# Side-chain replacements in a minibinder against a YegP family protein

The target is a YegP family protein from Joostella, or possibly one domain of it.

Target sequence: MFKIFFNKKTNNFYFHLCNSDGKLIFISKNYSDKDDLDSDVNIIINNSIASYERKTTVDGKFYFIIKNNGGISIGKSGSYSSEAGMNNSINTIKNSIKKAIIKDLQ

Starting binder sequence: HIKLILDSPIKLDEDGVSTVKITAEGKDMEEAIENKPEEIKEAVLKFIKENFGDYEPLEEEGRNYYYLSKDGLYAFYFGFEKDYVNLSVFKL

This is the structural model for those sequences.
């Protein structure tokens, strides 16, 4: 599920991607233009043009980013204590994203 | 007066994300989460206030809580697992 928010303090839109239990998977970058957010959400839903990049934090935890078709980061995941946990989360997104519900919570 | 134990320090350097597992000193976490989750939630929010300043609730879904710092610069997620709290902090 995508949940779209507007941050009134920064005048930016951003979204959360959550699993079916409401647990956070991924948080987007800031968008000043809602249309740019909507475009990046569609890129994630279409799987075939989104790029998943696996990363390691300086303290040895794992997270991933998703890049759009222009190679620009859409945001980042929470960090995981194992690579397996990160990979399971990526696979869950890829297997379920075409059925994702978009919720505008502004 | 709940003392929280983190499995690692929160570091938001160049990565801008940190996720930690939280337990409470001297508590059976599975029992505490099952029977008194509000005490743990309040302790986590106190930790957030002490380390990141004032916050606003953004959303709650089941036992998953989403908060935003009042300056709008940090996003917080925490949720109850079976025997720990998972806390993520993002620099927006």
């Amino acid at each position: 599920m995508f949940k779209i928010f507007f941050n009134k303090k920064t005048n930016n839109f951003y979204f959360h991607l959550c699993n079916s239990d409401g647990k956070l998977i991924f948080i987007s970058k800031n968008y000043s233009d809602k249309d740019d957010l909507d475009s990046d959400v569609n890129i994630i839903i279409n799987n075939s043009i989104a790029s998943y990049e696996r990363k390691t934090t300086v303290d040895g935890k794992f997270y991933f980013i998703i890049k759009n078709n222009g190679g620009i980061s859409i945001g980042k995941s929470g960090s995981y204590s194992s690579e397996a946990g990160m990979n399971n989360s990526i696979n869950t997104i890829k297997n379920s994203i075409k059925k994702a519900i978009i919720k505008d919570l502004q | 007066h709940i003392k929280l134990i983190l499995d690692s320090p929160i570091k938001l350097d160049e990565d801008g994300v940190s996720t930690v597992k939280i337990t409470a000193e001297g508590k059976d976490m599975e029992e505490a989460i099952e029977n008194k989750p509000e005490e743990i939630k309040e302790a986590v929010l106190k930790f957030i206030k002490e380390n990141f300043g004032d916050y606003e609730p953004l959303e709650e879904e089941g036992r998953n809580y989403y908060y935003l710092s009042k300056d709008g610069l940090y996003a917080f997620y925490f949720g109850f697992e079976k025997d720990y709290v998972n806390l993520s902090v993002f620099k927006l």

All structures and effects on binding described here are computed predictions, not laboratory measurements.

## Trial 1. Lys70 to Glu

Binder Lys70, in a loop, only grazes target Lys9. For the replacement with Glu, the model expects binding to hold about level. Glu70 is just as loosely engaged, which probably explains why reversing the charge matters so little. The starting design remains the current lead.

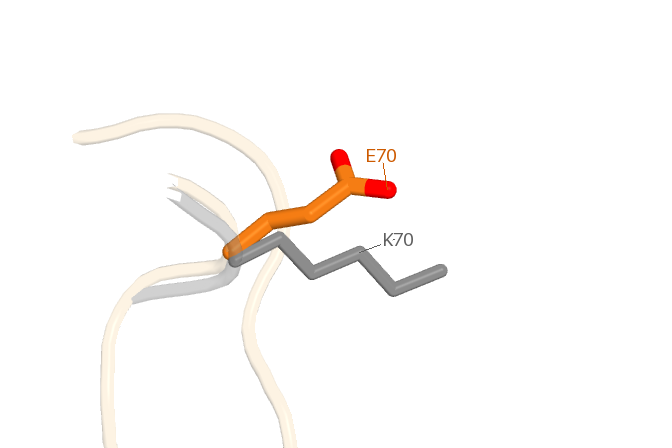
Lys70 to Glu, with the old side chain gray and the new one orange; target residues, blue in close-ups, are too distant to appear here. These views use one predicted model apiece and draw its polar contacts as dashes; a bond that most other predictions lack is treated as absent in the text.

## Trial 2. Tyr66 to Phe

Binder Tyr66, on strand 4, rests against target His16, Cys18 and Leu24 and hydrogen-bonds to the backbone of Gly22 and Leu24. In the Phe variant, the predicted interaction is greatly weakened. The ring keeps its packing partners but loses those hydrogen bonds, suggesting that the hydroxyl anchors it. Tyr66 stays.

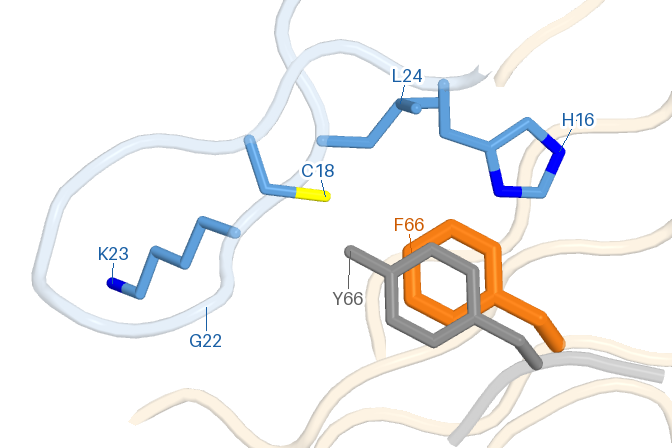
Tyr66 to Phe, with target His16, Cys18, Gly22, Lys23 and Leu24.

## Trial 3. Gly16 to Gln

Binder Gly16, on strand 2, lies at the fringe of target Lys76. The Gln variant looks like a step backward in predicted binding and is dropped. Gln16 adds no firm contact, while binder Asp15 loses its hydrogen bonds to target Tyr63 and Lys76. A side chain here may displace its neighbours.

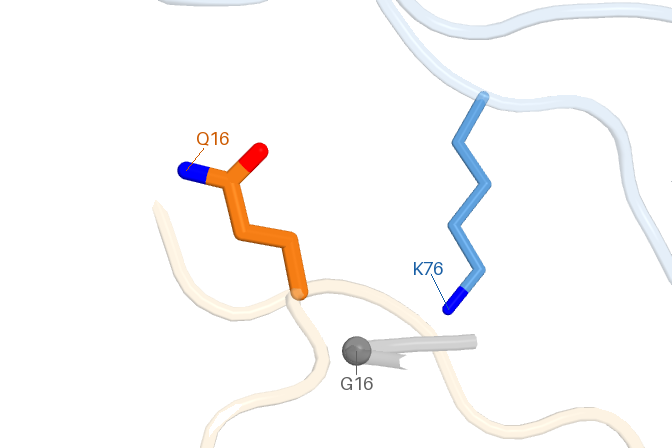
Gly16 to Gln, with target Lys76.

## Trial 4. Lys21 to Thr

Binder Lys21, also on strand 2, brushes target Ser81. In modelled binding, Thr makes the binder inferior to the current lead, so Lys21 remains. Thr21 has no lasting target contact, and binder Ser8 loses its hydrogen bond to target Lys61. Threonine may be too short to reach across.

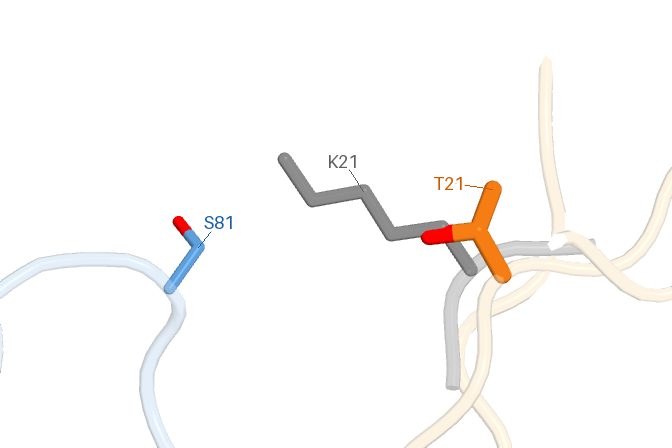
Lys21 to Thr, with target Ser81.

## Trial 5. Phe90 to Leu

Binder Phe90, on strand 6, lies against target Leu24, Ile27, Lys76, Ser77 and Gly78. Replacement with Leu sharply worsens predicted binding and is discarded. The model cannot place the variant reliably on the target. Although hydrophobic, leucine probably cannot cover this patch as a flat ring does.

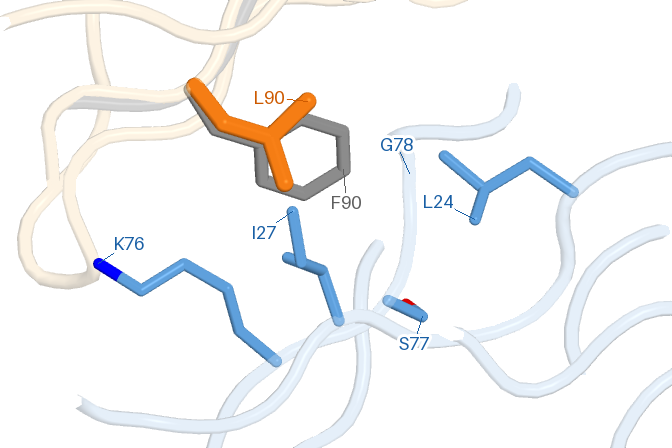
Phe90 to Leu, laid onto the earlier pose, with target Leu24, Ile27 and Lys76 to Gly78.

## Trial 6. Glu81 to Gln

Binder Glu81, in a loop, forms a salt bridge with target Lys23. Gln is expected to weaken binding severely, and Glu81 is retained. No dependable binding arrangement emerges. Because the two side chains are similar in size, the missing negative charge is the likely cause.

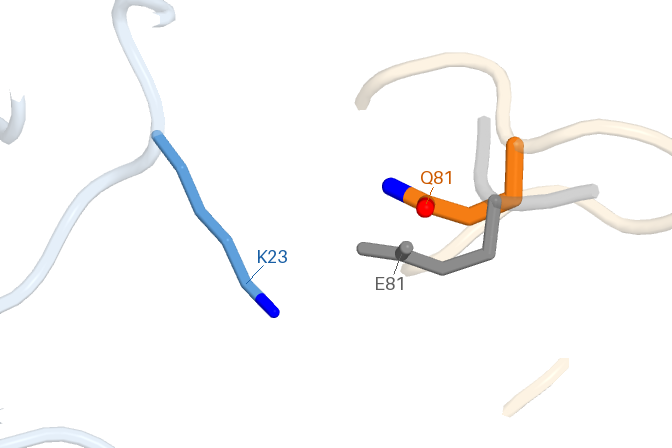
Glu81 to Gln, with target Lys23.

## Trial 7. Phe90 to Ile

The ring of binder Phe90 spans target Leu24, Ile27 and Lys76 to Gly78. For Ile, the model expects binding to fall steeply, and the current lead stands. Ile90 reaches only Ile27, probably being too compact for the patch. New salt bridges from binder Asp13 and Asp15 to target Lys76 do not appear to compensate.

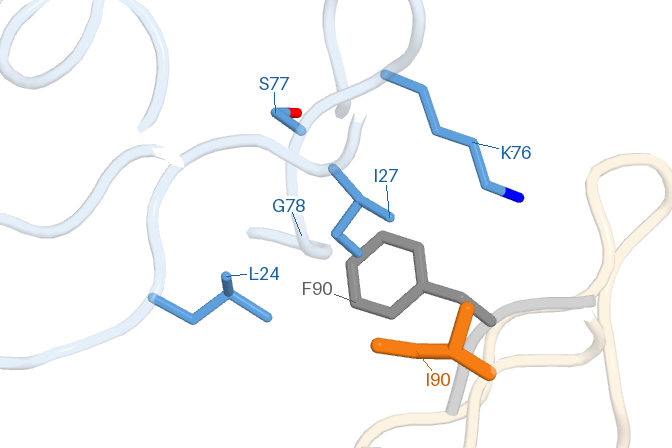
Phe90 to Ile, with target Leu24, Ile27 and Lys76 to Gly78.

## Trial 8. Gly72 to Leu and Tyr77 to Trp

In the binder, the backbone of loop residue Gly72 hydrogen-bonds to target Asn7, and Tyr77 on strand 5 leans on target Lys23 and Leu24. In the double variant, the predicted interaction is much weaker, and neither replacement is kept. The binder's placement becomes uncertain. Leucine could strain the loop or tryptophan could crowd the interface, but their effects cannot be separated.

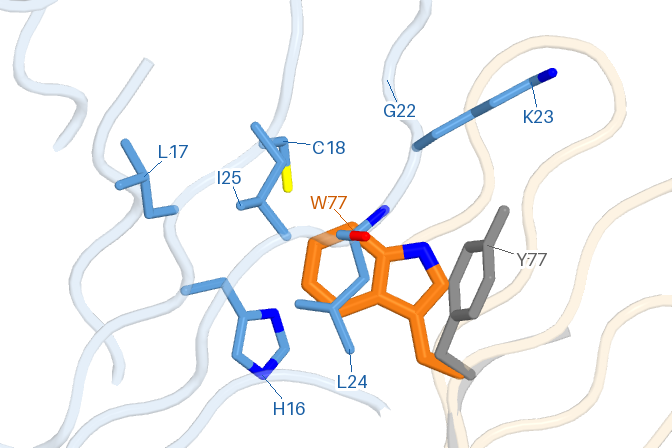
Tyr77 to Trp, laid onto the earlier pose, with target residues including His16, Cys18, Lys23 and Leu24.

## Trial 9. Thr19 to Pro

Binder Thr19, on strand 2, hydrogen-bonds to target Lys61 and Ser79 and also packs against Ser79. The Pro variant looks like a setback in predicted binding and is set aside. Pro19 keeps the backbone bond to Lys61 and the packing, but no longer hydrogen-bonds to Ser79. This plausibly reflects proline's lack of both a hydroxyl and a backbone NH.

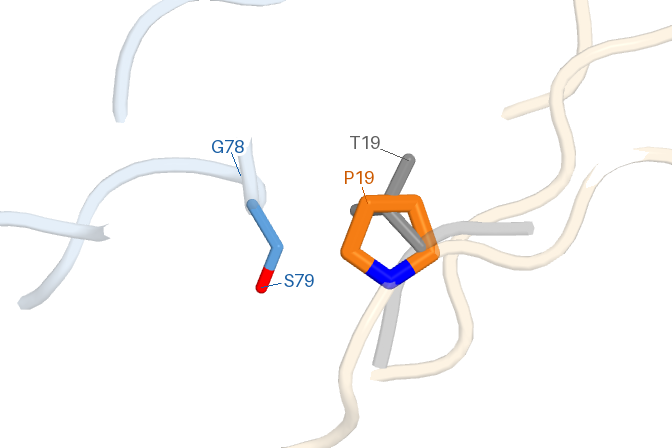
Thr19 to Pro, with target Gly78 and Ser79.

## Trial 10. Asp13 to Asn

Binder Asp13 sits in a loop without a persistent target contact. In modelled binding, Asn makes the binder superior, and this variant becomes the current lead. Asn13 settles against target Thr57 and Tyr63, while binder Glu14 and Asp15 gain salt bridges to target Lys55. Binder Lys91 gains a backbone hydrogen bond to target Lys76, although Thr19 loses one to target Ser79. A neutral amide is probably easier to pack here than a carboxylate, letting the acidic loop settle.

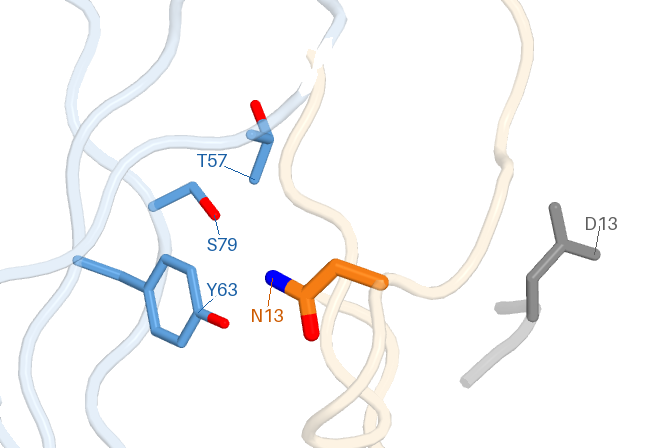
Asp13 to Asn, with the old binder laid onto the new pose, beside target Thr57, Tyr63 and Ser79.

## Trial 11. Tyr66 to Phe with Asn13 present

In the current lead, binder Tyr66 still contacts target His16, Cys18 and Leu24 and bonds to the Gly22 and Leu24 backbone. Replacement with Phe greatly worsens predicted binding and is not adopted. As in trial 2, the ring's packing survives and its hydrogen bonds vanish, reinforcing the inference that the hydroxyl matters.

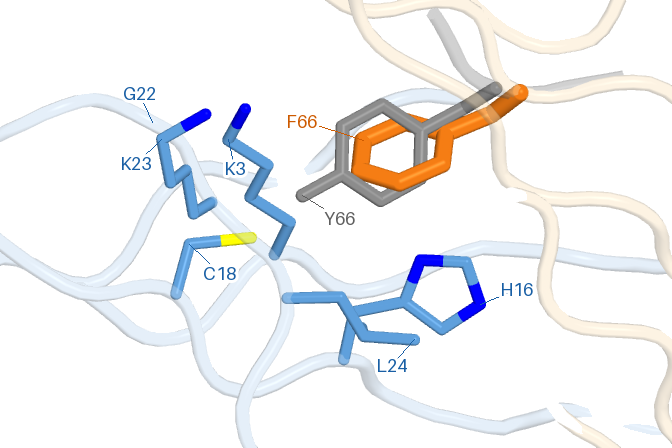
Tyr66 to Phe, with target Lys3, His16, Cys18 and Gly22 to Leu24.

## Trial 12. Leu58 to Met and Lys70 to Gln

Binder Leu58, on strand 3, packs against target Phe5, while binder Lys70 skims target Lys9. Together, the replacements are expected to weaken binding, and both are dropped. Gln70 gains a backbone hydrogen bond to Lys9, but Met58 scarcely meets Phe5. Binder Tyr66 shifts toward target Phe5 and Tyr14, giving up its bonds to the Gly22 and Leu24 backbone. That shift may explain the loss, though neither replacement is tested alone.

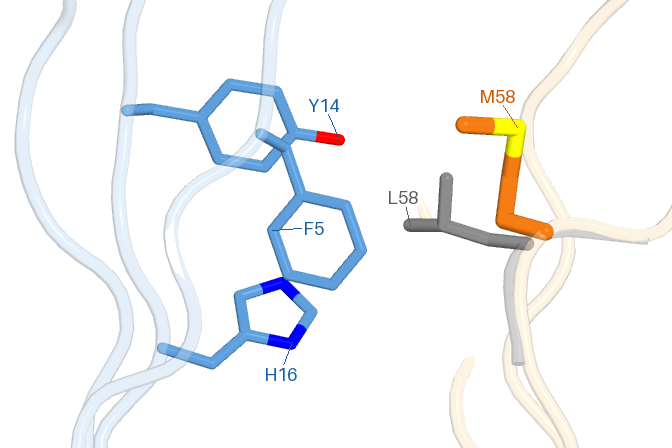
Leu58 to Met, with target Phe5, Tyr14 and His16.

## Trial 13. Gly16 to Ser

Binder Gly16 has only marginal contact with target Lys76. For Ser, the model expects binding to fall sharply, so glycine stays. Ser16 packs against Lys76 and hydrogen-bonds to it, but binder Asn13 leaves target Thr57 and Tyr63, and Glu14 loses its salt bridge to target Lys55. As with Gln, a side chain here seems to disturb the preceding loop.

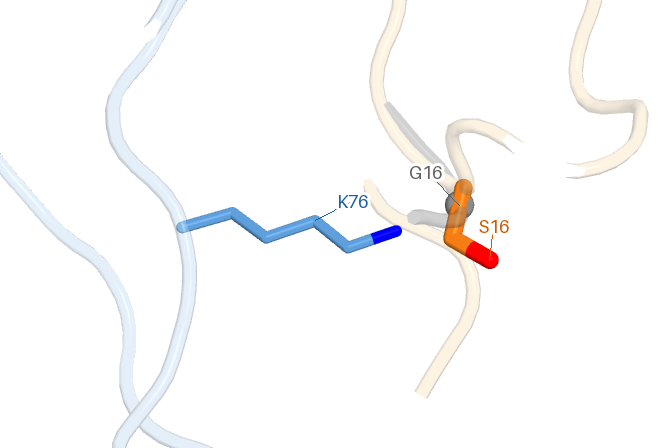
Gly16 to Ser, with target Lys76.

## Trial 14. Tyr77 to Lys

Binder Tyr77 rests on target Lys23 and Leu24. In the Lys variant, the predicted interaction is severely weakened, and the current lead is unchanged. The model finds no convincing way to seat the binder. Lysine removes the aromatic surface and puts a positive charge near Lys23, and either could be responsible.

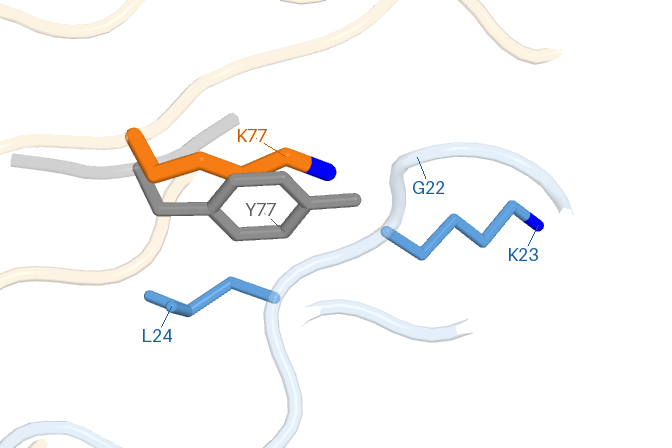
Tyr77 to Lys, with target Gly22, Lys23 and Leu24.

## Trial 15. Phe90 to Met

Binder Phe90 covers target Leu24, Ile27 and Lys76 to Gly78. The Met variant looks like a step down in predicted binding and is not carried forward. Met90 retains only Ile27, and binder Lys91 loses its backbone bond to target Lys76. With Leu and Ile, this suggests that hydrophobicity cannot substitute for the ring's breadth.

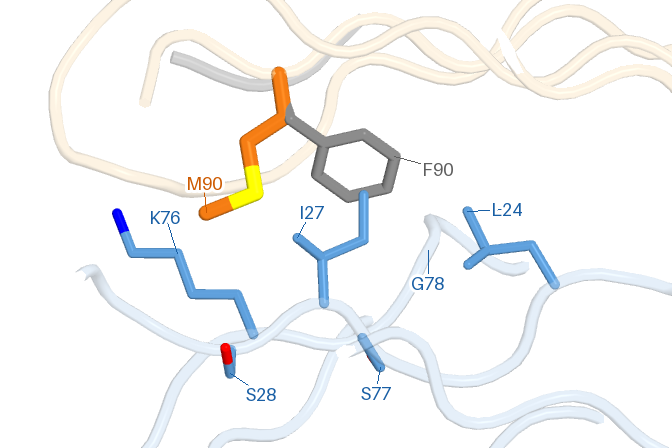
Phe90 to Met, with target Leu24, Ile27, Ser28 and Lys76 to Gly78.

## Trial 16. Val17 to Ile and Leu58 to Val

Binder Val17, on strand 2, fits against target Tyr63, Lys76 and Gly78, and binder Leu58 meets target Phe5. In modelled binding, the pair makes the binder far inferior to the current lead, which is retained. Ile17 loses Gly78, while Val58 keeps Phe5. Binder Tyr66 again drifts toward target Phe5 and Tyr14, losing Cys18 and Gly22. Both variants with this drift replace Leu58, hinting that it positions Tyr66, but neither isolates it.

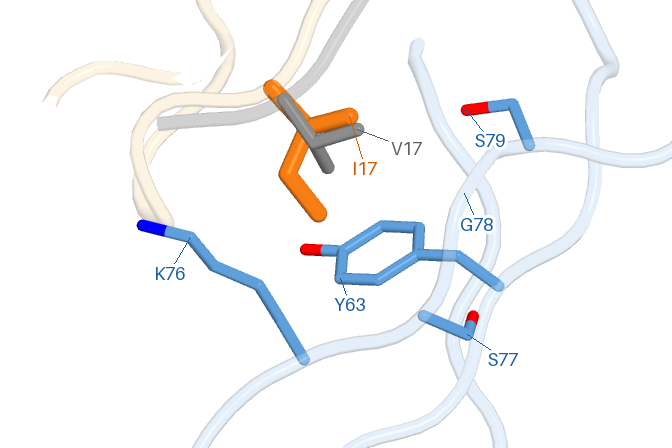
Val17 to Ile, with target Tyr63 and Lys76 to Ser79.

## Trial 17. Glu59 to Trp and Leu92 to Asp

Binder Glu59, on strand 3, packs against and forms a salt bridge with target Lys3, while the binder's terminal Leu92 contacts target Tyr14 and Ile27. The combination markedly worsens predicted binding and is discarded. The binder docks differently, with Trp59 just grazing target Lys76 and Asp92 just grazing target Lys23. Loss of the charge pair, the hydrophobic contact or both may release the original arrangement.

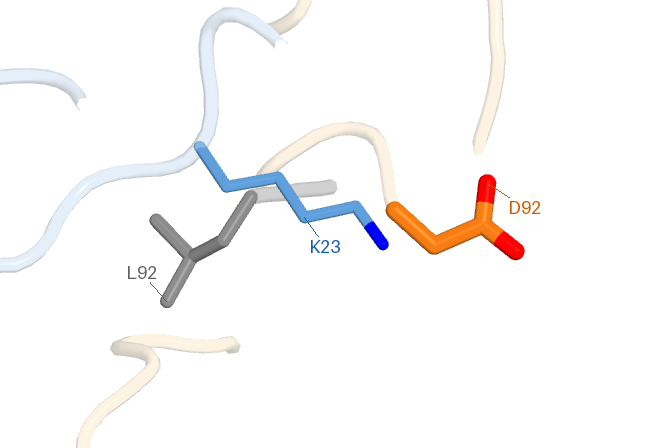
Leu92 to Asp, with the old binder laid onto the new pose, beside target Lys23.

## Trial 18. Lys21 to Arg and Lys70 to Glu

Binder Lys21 and Lys70 lightly touch target Ser81 and Lys9, respectively. The two replacements are expected to improve binding, and both enter the current lead. Arg21 hydrogen-bonds to Ser81, and the Glu70 backbone hydrogen-bonds to Lys9. Arginine's reach may help, since Glu70 alone made little difference in trial 1. That test preceded Asn13, however, so the credit remains uncertain.

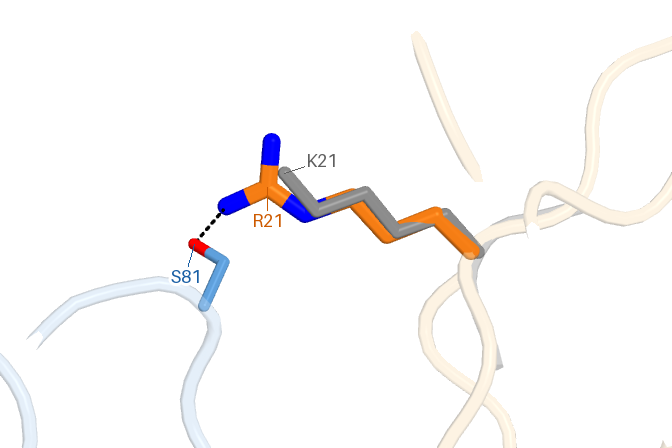
Lys21 to Arg, with target Ser81.

## Trial 19. Ala75 to Asp

Binder Ala75, on strand 5, hardly reaches target Ile27. For Asp, the model expects binding to rise, and the variant becomes the current lead. Asp75 hydrogen-bonds to target Tyr14 and His16 and packs against Tyr14 and Ile27. Its carboxylate probably engages polar groups that alanine leaves unused.

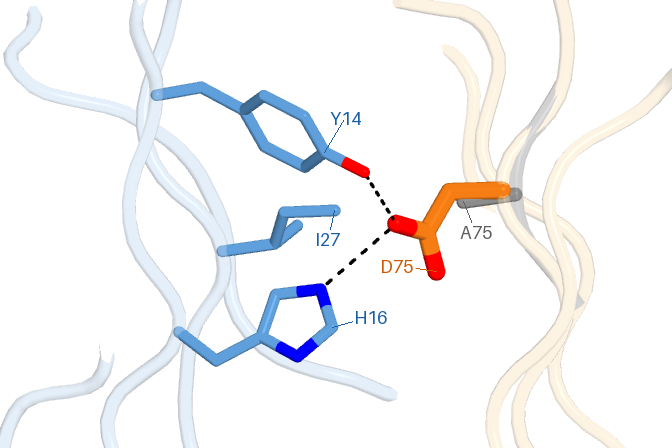
Ala75 to Asp, with target Tyr14, His16 and Ile27.

## The best design and what the target favors

The best design carries Asp13 to Asn, Lys21 to Arg, Lys70 to Glu and Ala75 to Asp. Its interface is modelled with confidence, and its predicted binding is far better than that of the starting design.

Final binder sequence: HIKLILDSPIKLNEDGVSTVRITAEGKDMEEAIENKPEEIKEAVLKFIKENFGDYEPLEEEGRNYYYLSEDGLYDFYFGFEKDYVNLSVFKL

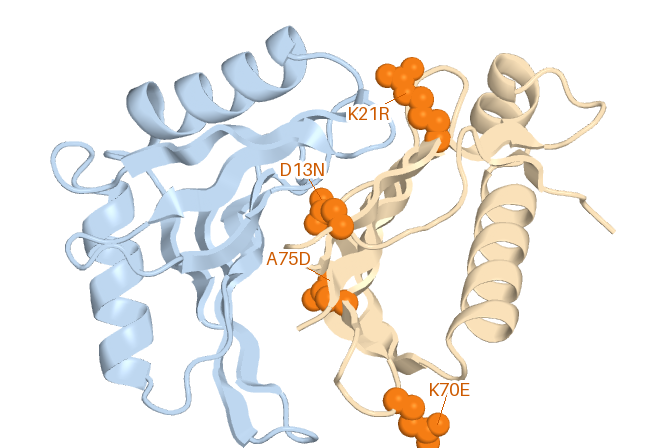
The final complex, with the target pale blue, the binder pale orange and the replaced side chains as orange spheres.

The predictions favor an aromatic centre. Binder Phe90 spans target Leu24, Ile27 and Lys76 to Gly78, Tyr66 offers its hydroxyl to the target backbone at Gly22 and Leu24, and Tyr77 covers target Lys23 and Leu24. Binder Val17, Leu58 and Leu92 add hydrophobic packing, though they were varied only in paired replacements.

Around this centre, the predictions favor acids facing the target's lysines, most clearly binder Glu81 opposite Lys23. Binder Asp7, Glu14, Asp15, Glu59 and Glu61 make similar pairings. Charge is not preferred everywhere, as neutral Asn13 suits target Thr57 and Tyr63 better than Asp does. Well-placed hydrogen bonds are also favored: binder Asp75 to target Tyr14 and His16, Thr19 to target Ser79, and possibly Arg21 to target Ser81.

The predictions disfavor aliphatic side chains at binder position 90, loss of the Tyr66 hydroxyl or the Glu81 charge, lysine at 77, proline at 19 and threonine at 21. They also favor leaving Gly16 without a side chain, since even a new contact there comes with losses in the adjoining loop.